Sequential mutations of a nanobody against UPF0248 protein Arcpr_0226

The target is UPF0248 protein Arcpr_0226, from Archaeoglobi.

Target sequence: MKIKEILDKFKWHPNYDISKVTVVYIDRPKGFSEIRGDEIEKAGYKFLYLKSGLMIPVHRVVEIRYDKEVVWRKGDVEKQV

Starting nanobody, numbered sequentially along the chain: QVQLVESGGGVVQPGRSLRLSCAASGSDLMVNSMGWYRQAPGKQRELVASINVFMERINYADSVKGRFTISRDNSKNTMYLQMNSLKPEDTAVYYCYARPIRPAYARPGDPNFYWGQGTQVTVSS

A model of the two together, with the target as the first chain:
Amino acid sequence: MKIKEILDKFKWHPNYDISKVTVVYIDRPKGFSEIRGDEIEKAGYKFLYLKSGLMIPVHRVVEIRYDKEVVWRKGDVEKQV
Amino acid sequence: QVQLVESGGGVVQPGRSLRLSCAASGSDLMVNSMGWYRQAPGKQRELVASINVFMERINYADSVKGRFTISRDNSKNTMYLQMNSLKPEDTAVYYCYARPIRPAYARPGDPNFYWGQGTQVTVSS
Repeated sequence: MKIKEILDKFKWHPNYDISKVTVVYIDRPKGFSEIRGDEIEKAGYKFLYLKSGLMIPVHRVVEIRYDKEVVWRKGDVEKQV
Repeated sequence: QVQLVESGGGVVQPGRSLRLSCAASGSDLMVNSMGWYRQAPGKQRELVASINVFMERINYADSVKGRFTISRDNSKNTMYLQMNSLKPEDTAVYYCYARPIRPAYARPGDPNFYWGQGTQVTVSS
């Protein structure tokens, strides 16, 4: 499932609260940053558009949580095969 | 998703195939994982196959890899377990399960793991 589709499901689903979503992404040369789902104005297929005006490339997203539960993680890159 | 119903169990000879179905109905919760467990007499319930829905990742128990295939048809809210090359050690009650993402209204103690009633699979000469 694409990240836009996951975020849109939490945004519009009556049983879920977008403010409980956490998105983790690669930020700057090293490190990760977190944003809450309610900081996102619009999720696109290539970019997340934040209410602040910041644009985050979707390919930099590594994890999505709902509350404390991981619902999506960039999986195959992190696995040892 | 409050109710899960399995079907497709039966008695078959070794080397034959069966296809189990699990139909889901009830509330419109988003499911994080779903799959099949089995329990043979005198043994603990064990995972057979699972789907992580959002990550689109499938896992199998080592004992069934290459013989069993889990799949789903979202248009029918139905999950399948195709069981090929059945062996006597596959004899068990097979249960489907679903684990939804806990909704915003969930209270402590609300169930977050749902089971079907089980369907018997017997592989016998």

The structures and the changes in binding reported here are all computed; none is measured.

1. The first variant combines F54L in CDR2 with P103I in CDR3, and is predicted to destabilize the complex strongly. In the starting nanobody, Phe54 lies against the target's Met1, Ile6, Phe10 and Val71, and its backbone hydrogen-bonds with the backbone of Met1. Pro103 rests on the target's Asn15 and Tyr16. The model of the variant does not settle into a reliable placement, so no new contacts can be read. Leucine is greasy but lacks the aromatic ring of phenylalanine, which may matter beside Met1 and Phe10. Because the two mutations are made together, neither can be blamed alone. The starting nanobody remains the working design.

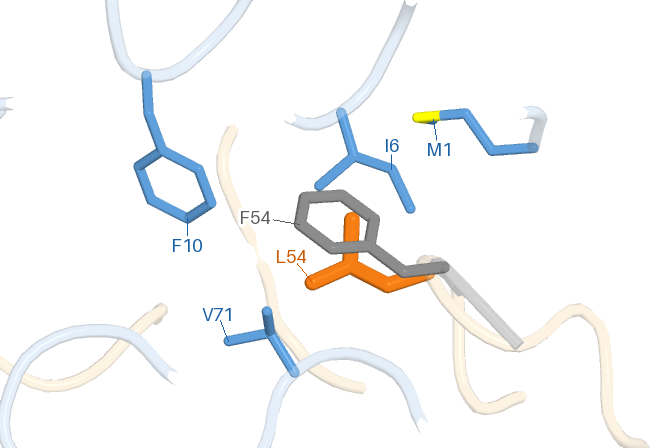
Close-up of F54L laid onto the earlier design's pose, with the old side chain gray, the new one orange and target residues Met1, Ile6, Phe10 and Val71 blue. These views use one predicted model apiece and draw its polar contacts as dashes; only those that persist from model to model count as bonds in the text.

2. I101M and P103S, both in CDR3, make up the next variant, and its predicted affinity falls sharply. Ile101 sits among the target's Phe10, Tyr16, Tyr66 and Val71, with a hydrogen bond from its backbone to Tyr16, while Pro103 covers Asn15 and Tyr16. The mutated loop has no trustworthy modelled position on the target. One plausible factor is that serine is smaller and more polar than proline, so it offers less nonpolar surface to Tyr16. The share owed to I101M cannot be separated from this. Neither mutation is kept.

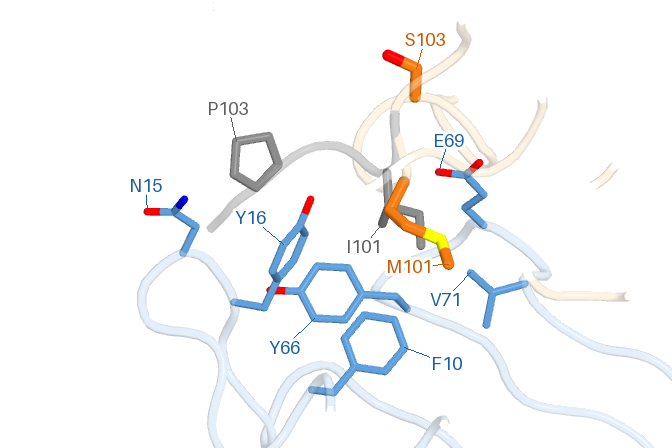
Close-up of I101M and P103S laid onto the earlier design's pose, with target residues Phe10, Asn15, Tyr16, Tyr66, Glu69 and Val71.

3. The third variant pairs D28S in CDR1 with Y105M in CDR3, and is superior by the score. At position 28 the contact is unchanged: the backbone hydrogen-bonds to the target's His13 whether the side chain is aspartate or serine. At position 105, tyrosine leans on the target's Asn15, whereas methionine has no lasting contact with the target. Elsewhere, the binder's Phe54 gains a contact with the target's Lys9. A lost contact at one mutated position and an unchanged one at the other do not explain the gain, and the pair leaves its source open. Both mutations enter the working design.

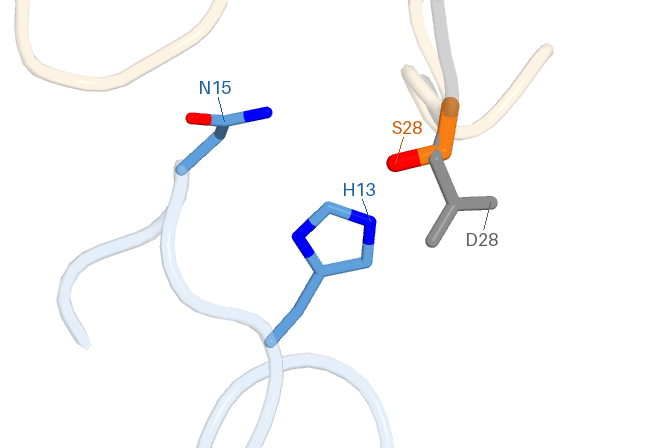
Close-up of D28S, with target residues His13 and Asn15.

4. N32D in CDR1 is combined with F113N, near the end of CDR3, and the result is computed to be highly unfavorable. In the working design, Asn32 hydrogen-bonds to the target's Glu69, lies against that same residue, and uses its side chain to hydrogen-bond to the backbone of Val70. Phe113 has no lasting contact with the target. The variant yields no dependable binding arrangement. Aspartate would place a negative charge beside the negative charge of Glu69, so repulsion is a likely contributor, although F113N may also play a part. The working design keeps Asn32 and Phe113.

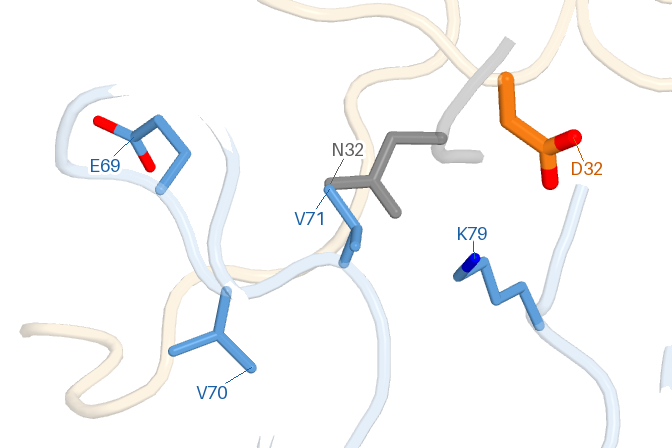
Close-up of N32D, with target residues Glu69, Val70, Val71 and Lys79.

5. M30L in CDR1 and R102W in CDR3 are tested together and are expected to reduce affinity greatly. Met30 reaches the target's Lys9, Phe10, His13 and Tyr16, and its backbone hydrogen-bonds to Tyr16. Arg102 only grazes Tyr16, Tyr66 and Glu69. With both residues replaced, the modelled interface is no longer defined. Leucine is a modest change from methionine, whereas tryptophan is bulky and uncharged where arginine is positive, so R102W is the more drastic substitution. That is a suspicion rather than a finding, since the two are not separated. Met30 and Arg102 both stay.

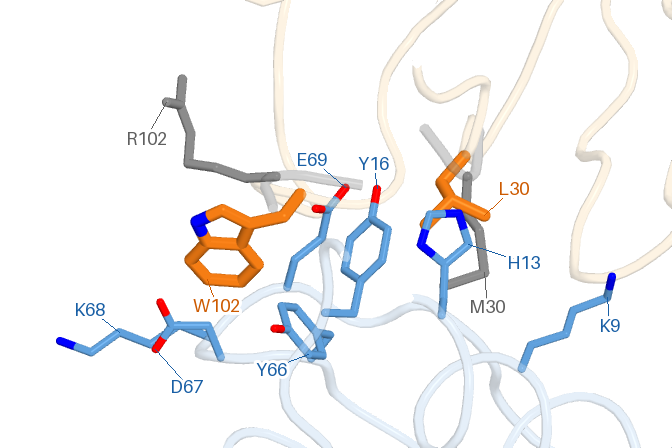
Close-up of R102W and M30L laid onto the earlier design's pose, with target residues Lys9, His13, Tyr16, Tyr66, Asp67, Lys68 and Glu69.

6. This variant carries I101F and R102I, neighbors in CDR3, and is far inferior by the score. Ile101 fills a space bounded by the target's Phe10, Tyr16, Tyr66 and Val71; Arg102, next to it, makes only glancing contact with Tyr16, Tyr66 and Glu69. The modelled complex loses its defined placement. Phenylalanine is larger than isoleucine and may not fit the same space, while R102I removes a positive charge near Glu69. Either change, or both, could be responsible. The working design is unchanged.

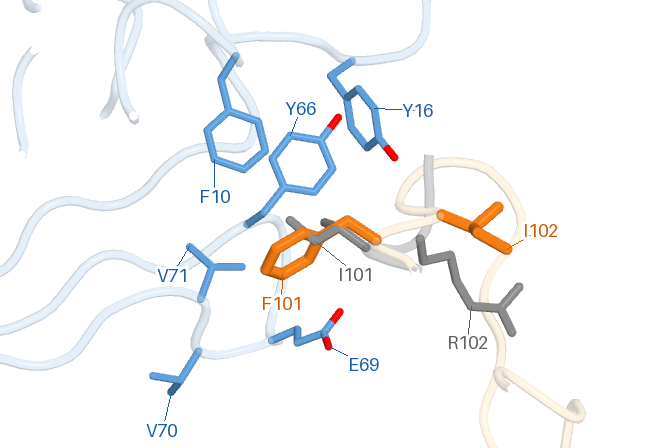
Close-up of I101F and R102I laid onto the earlier design's pose, with target residues Phe10, Tyr16, Tyr66, Glu69, Val70 and Val71.

7. A single mutation, L29A in CDR1, is predicted to destabilize the complex, though less drastically than the losing pairs before it. Leu29 rests against the target's Asn15. Alanine gives up that contact and only brushes Tyr16. The simplest reading is one of size: alanine is too short to cover the surface that leucine covers. As nothing else is mutated, the predicted loss belongs to this position, and Leu29 is retained.

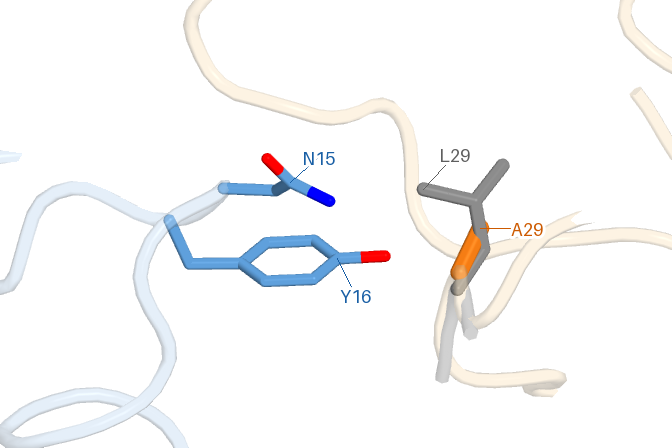
Close-up of L29A, with target residues Asn15 and Tyr16.

8. F54P returns to CDR2, this time alone, and is computed to be very unfavorable. Phe54 now touches the target's Met1, Ile6, Lys9, Phe10 and Val71, and still shares a backbone-to-backbone hydrogen bond with Met1. With proline there, the prediction offers no reliable pose. Proline is smaller than phenylalanine and has no aromatic ring, so it probably cannot cover the same nonpolar patch. Phe54 therefore stays in the working design.

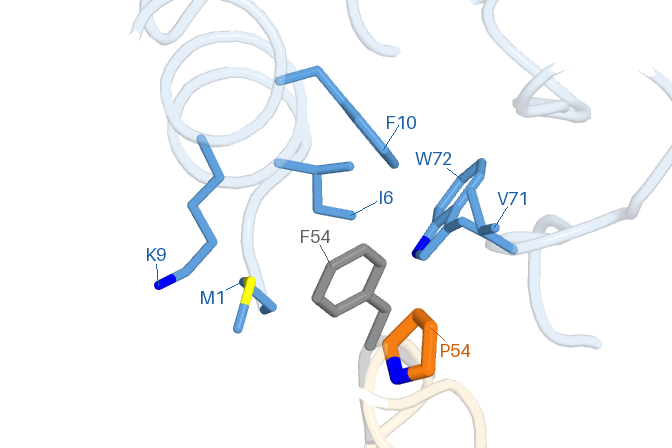
Close-up of F54P laid onto the earlier design's pose, with target residues Met1, Ile6, Lys9, Phe10, Val71 and Trp72.

9. N59G in CDR2 and I101G in CDR3 form the next variant, whose predicted affinity drops steeply. Asn59 has no lasting contact with the target. Ile101, in contrast, is enclosed by the target's Phe10, Tyr16, Tyr66 and Val71 and hydrogen-bonds to Tyr16 through its backbone. The variant's position on the target cannot be modelled with confidence. Glycine has no side chain to take the place of isoleucine's nonpolar one, which makes I101G the likelier source of the loss, though the pairing leaves this unproven. Both original residues are kept.

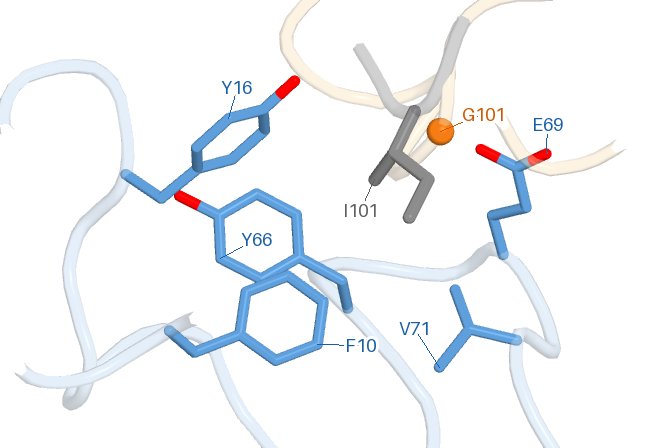
Close-up of I101G laid onto the earlier design's pose, with target residues Phe10, Tyr16, Tyr66, Glu69 and Val71.

10. R102K and F113E, both in CDR3, are together expected to enhance affinity. Lys102 makes the same glancing contacts as Arg102, with the target's Tyr16, Tyr66 and Glu69, and keeps the positive charge. Position 113 lacks a lasting contact before and after. The differences lie elsewhere in the binder: Ser28 gains a hydrogen bond to Asn15 and Leu29 now rests on Tyr16, while Pro103 loses its contact with Tyr16. How the mutations would cause these shifts is not evident, and their effects are not separated. Both are carried forward.

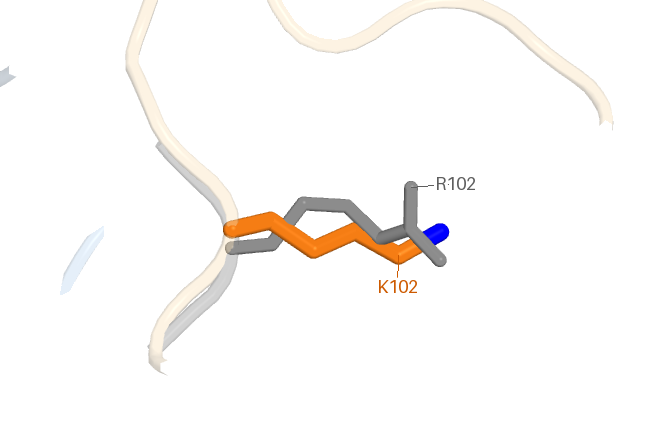
Close-up of R102K, where no target residue is close enough to be drawn.

11. S28D restores the starting residue at position 28 in CDR1, and the predicted binding is essentially unchanged. Serine and aspartate both hydrogen-bond to the target's Asn15, and in both cases the backbone bonds to His13. The one recorded difference is that the binder's Leu29 no longer rests on Tyr16. Both side chains are small and polar, which may be why they serve equally well. The result also hints that D28S contributed little to the earlier gain made alongside Y105M, although the surrounding design has since changed. Ser28 remains.

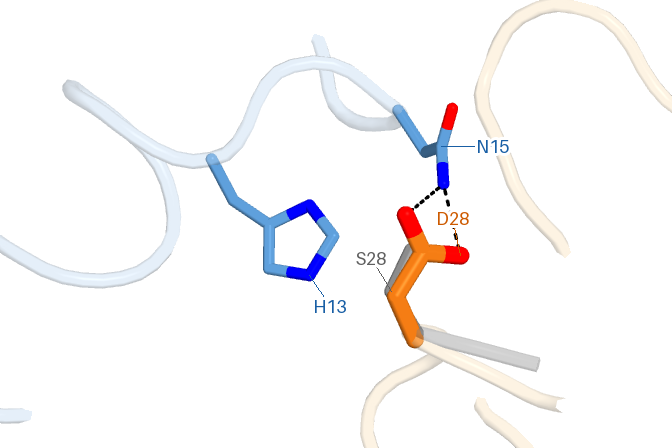
Close-up of S28D, with target residues His13 and Asn15.

12. R99G in CDR3 is far inferior by the score. In the working design Arg99 makes only slight contact with the target's Glu69, although the starting nanobody shows a salt bridge between the two. Once glycine is in place, the model finds no convincing arrangement. Glycine removes the positive charge facing the negative Glu69, and this is the probable reason for the loss. The size of the predicted effect suggests that Arg99 matters more than its slight modelled contact implies. It is left in place.

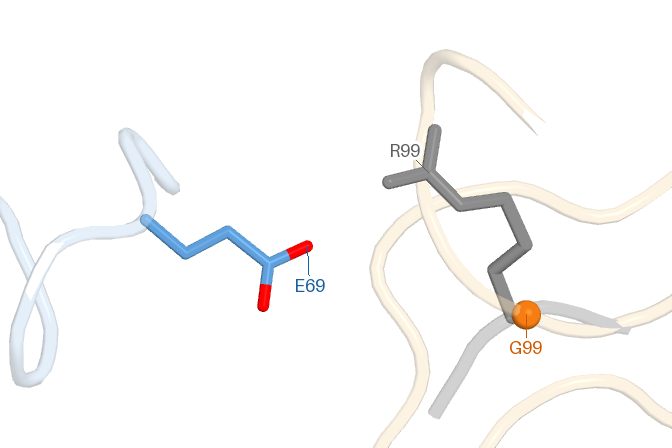
Close-up of R99G laid onto the earlier design's pose, with target residue Glu69.

13. M30I in CDR1 joins F54L in CDR2, and the pair is predicted to destabilize the complex severely, even though the binding arrangement is still modelled. Ile30 reproduces every contact of Met30, with the target's Lys9, Phe10, His13 and Tyr16. Leu54 keeps the backbone bond to Met1 and the contacts with Met1, Ile6, Phe10 and Val71, but loses Lys9. Elsewhere in the binder, Ser28 loses its hydrogen bond to Asn15, and Asn32 no longer lies against Glu69 and Val71; Glu56 gains contact with Met1, and Pro103 with Tyr16. These modest changes do not fully account for so large a drop. The missing aromatic ring at position 54 may contribute, but the pair does not isolate it. The working design stands.

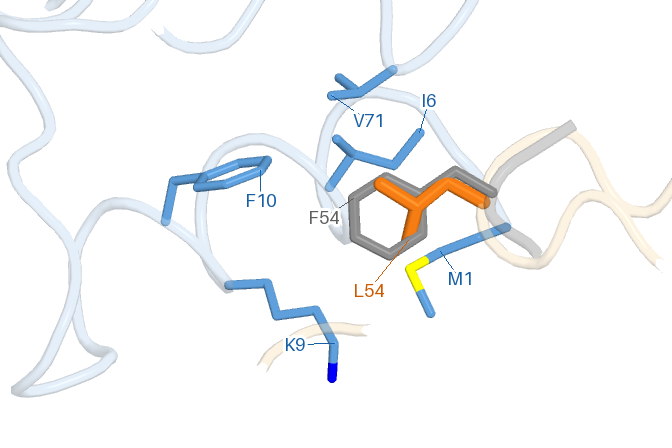
Close-up of F54L, with target residues Met1, Ile6, Lys9, Phe10 and Val71.

14. M30Y, tested alone, leaves predicted affinity about level. Tyr30 keeps all of Met30's contacts with the target's Lys9, Phe10, His13 and Tyr16, and its side chain adds a hydrogen bond to the backbone of Lys9. The binder's Met55 also gains contact with Val71, while Ser28 loses its bond to Asn15. These gains and losses may roughly cancel. Tyrosine is thus a workable alternative here, but with no predicted advantage it is not adopted.

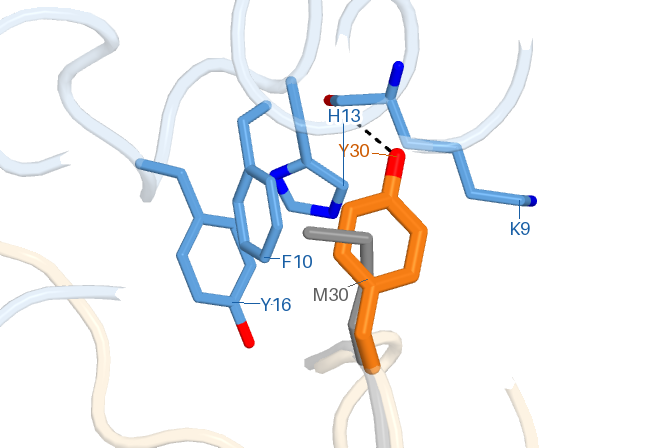
Close-up of M30Y, with target residues Lys9, Phe10, His13 and Tyr16.

15. F54Y preserves the aromatic ring in CDR2, yet is computed to be strongly unfavorable. Tyr54 still touches the target's Met1, Ile6 and Val71, but it loses Lys9 and Phe10 as well as the backbone-to-backbone hydrogen bond with Met1. Ser28 and Asn32 of the binder also lose contacts, with Asn15 and with Glu69 and Val71 respectively. Tyrosine differs from phenylalanine by a polar hydroxyl group, which is probably unwelcome against this largely nonpolar patch. Phe54 is retained.

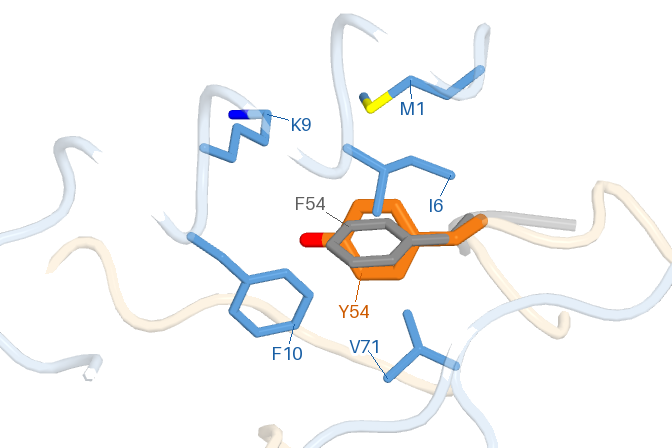
Close-up of F54Y, with target residues Met1, Ile6, Lys9, Phe10 and Val71.

16. P100Y in CDR3 is predicted to stabilize the complex. Pro100 grazes the target's Glu69, whereas Tyr100 has no lasting contact with the target at all. Elsewhere, the binder's Ala104 gains contact with Asp17, and Phe54 gives up Lys9. The contacts do not explain the gain, since the new side chain does not itself hold the target. As a single mutation, however, P100Y can be credited with the predicted improvement, and it becomes part of the working design.

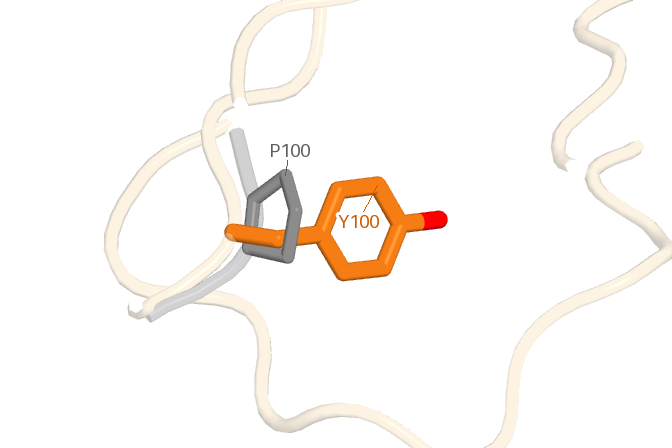
Close-up of P100Y, where no target residue is close enough to be drawn.

The best design overall is this last one, which carries D28S, P100Y, R102K, Y105M and F113E and is far superior to the starting nanobody by the score.

Final sequence: QVQLVESGGGVVQPGRSLRLSCAASGSSLMVNSMGWYRQAPGKQRELVASINVFMERINYADSVKGRFTISRDNSKNTMYLQMNSLKPEDTAVYYCYARYIKPAMARPGDPNEYWGQGTQVTVSS

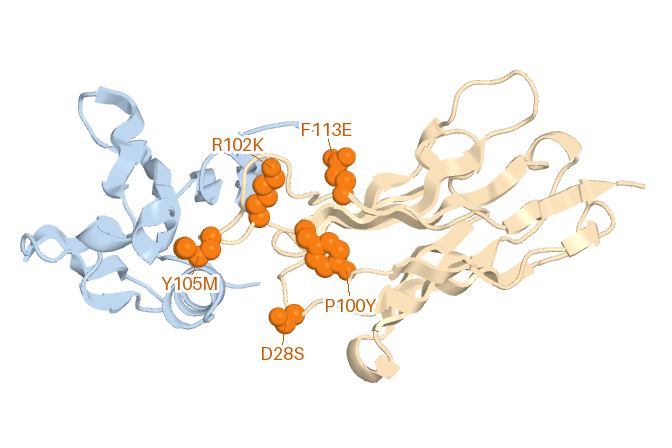
The whole final complex, with the target pale blue, the binder pale orange and the side chains that differ from the start shown as orange spheres.

What this target wants from a binder, as far as the predictions show, is a nonpolar core framed by a few polar contacts. Position 54 is the clearest case. The predictions favor phenylalanine against Met1, Ile6, Phe10 and Val71: proline and tyrosine each fail alone, and leucine appears only in losing pairs. Position 101 seems to want isoleucine among Phe10, Tyr16, Tyr66 and Val71, although methionine, phenylalanine and glycine were all tried with a partner mutation. Position 29 favors leucine over the shorter alanine. Position 30 accepts methionine or tyrosine equally, while leucine and isoleucine remain unresolved because they were tested only in losing pairs.

Around that core, charge appears to matter most near Glu69. A positive arginine is favored at position 99, and asparagine looks safer than a negative aspartate at position 32, with the caveat that F113N accompanied that change. Position 28 takes serine or aspartate with little difference. Proline at position 103 is the cautious choice, since isoleucine and serine there occur only in losing pairs.

Several predicted gains come with mutations that make little or no direct contact: tyrosine at position 100 on its own evidence, and lysine at 102, methionine at 105 and glutamate at 113 only as members of pairs. The predictions therefore favor leaving the core contacts intact, avoiding small or polar replacements at position 54 and loss of the positive charge at 99, and looking for improvement at the edges of CDR3.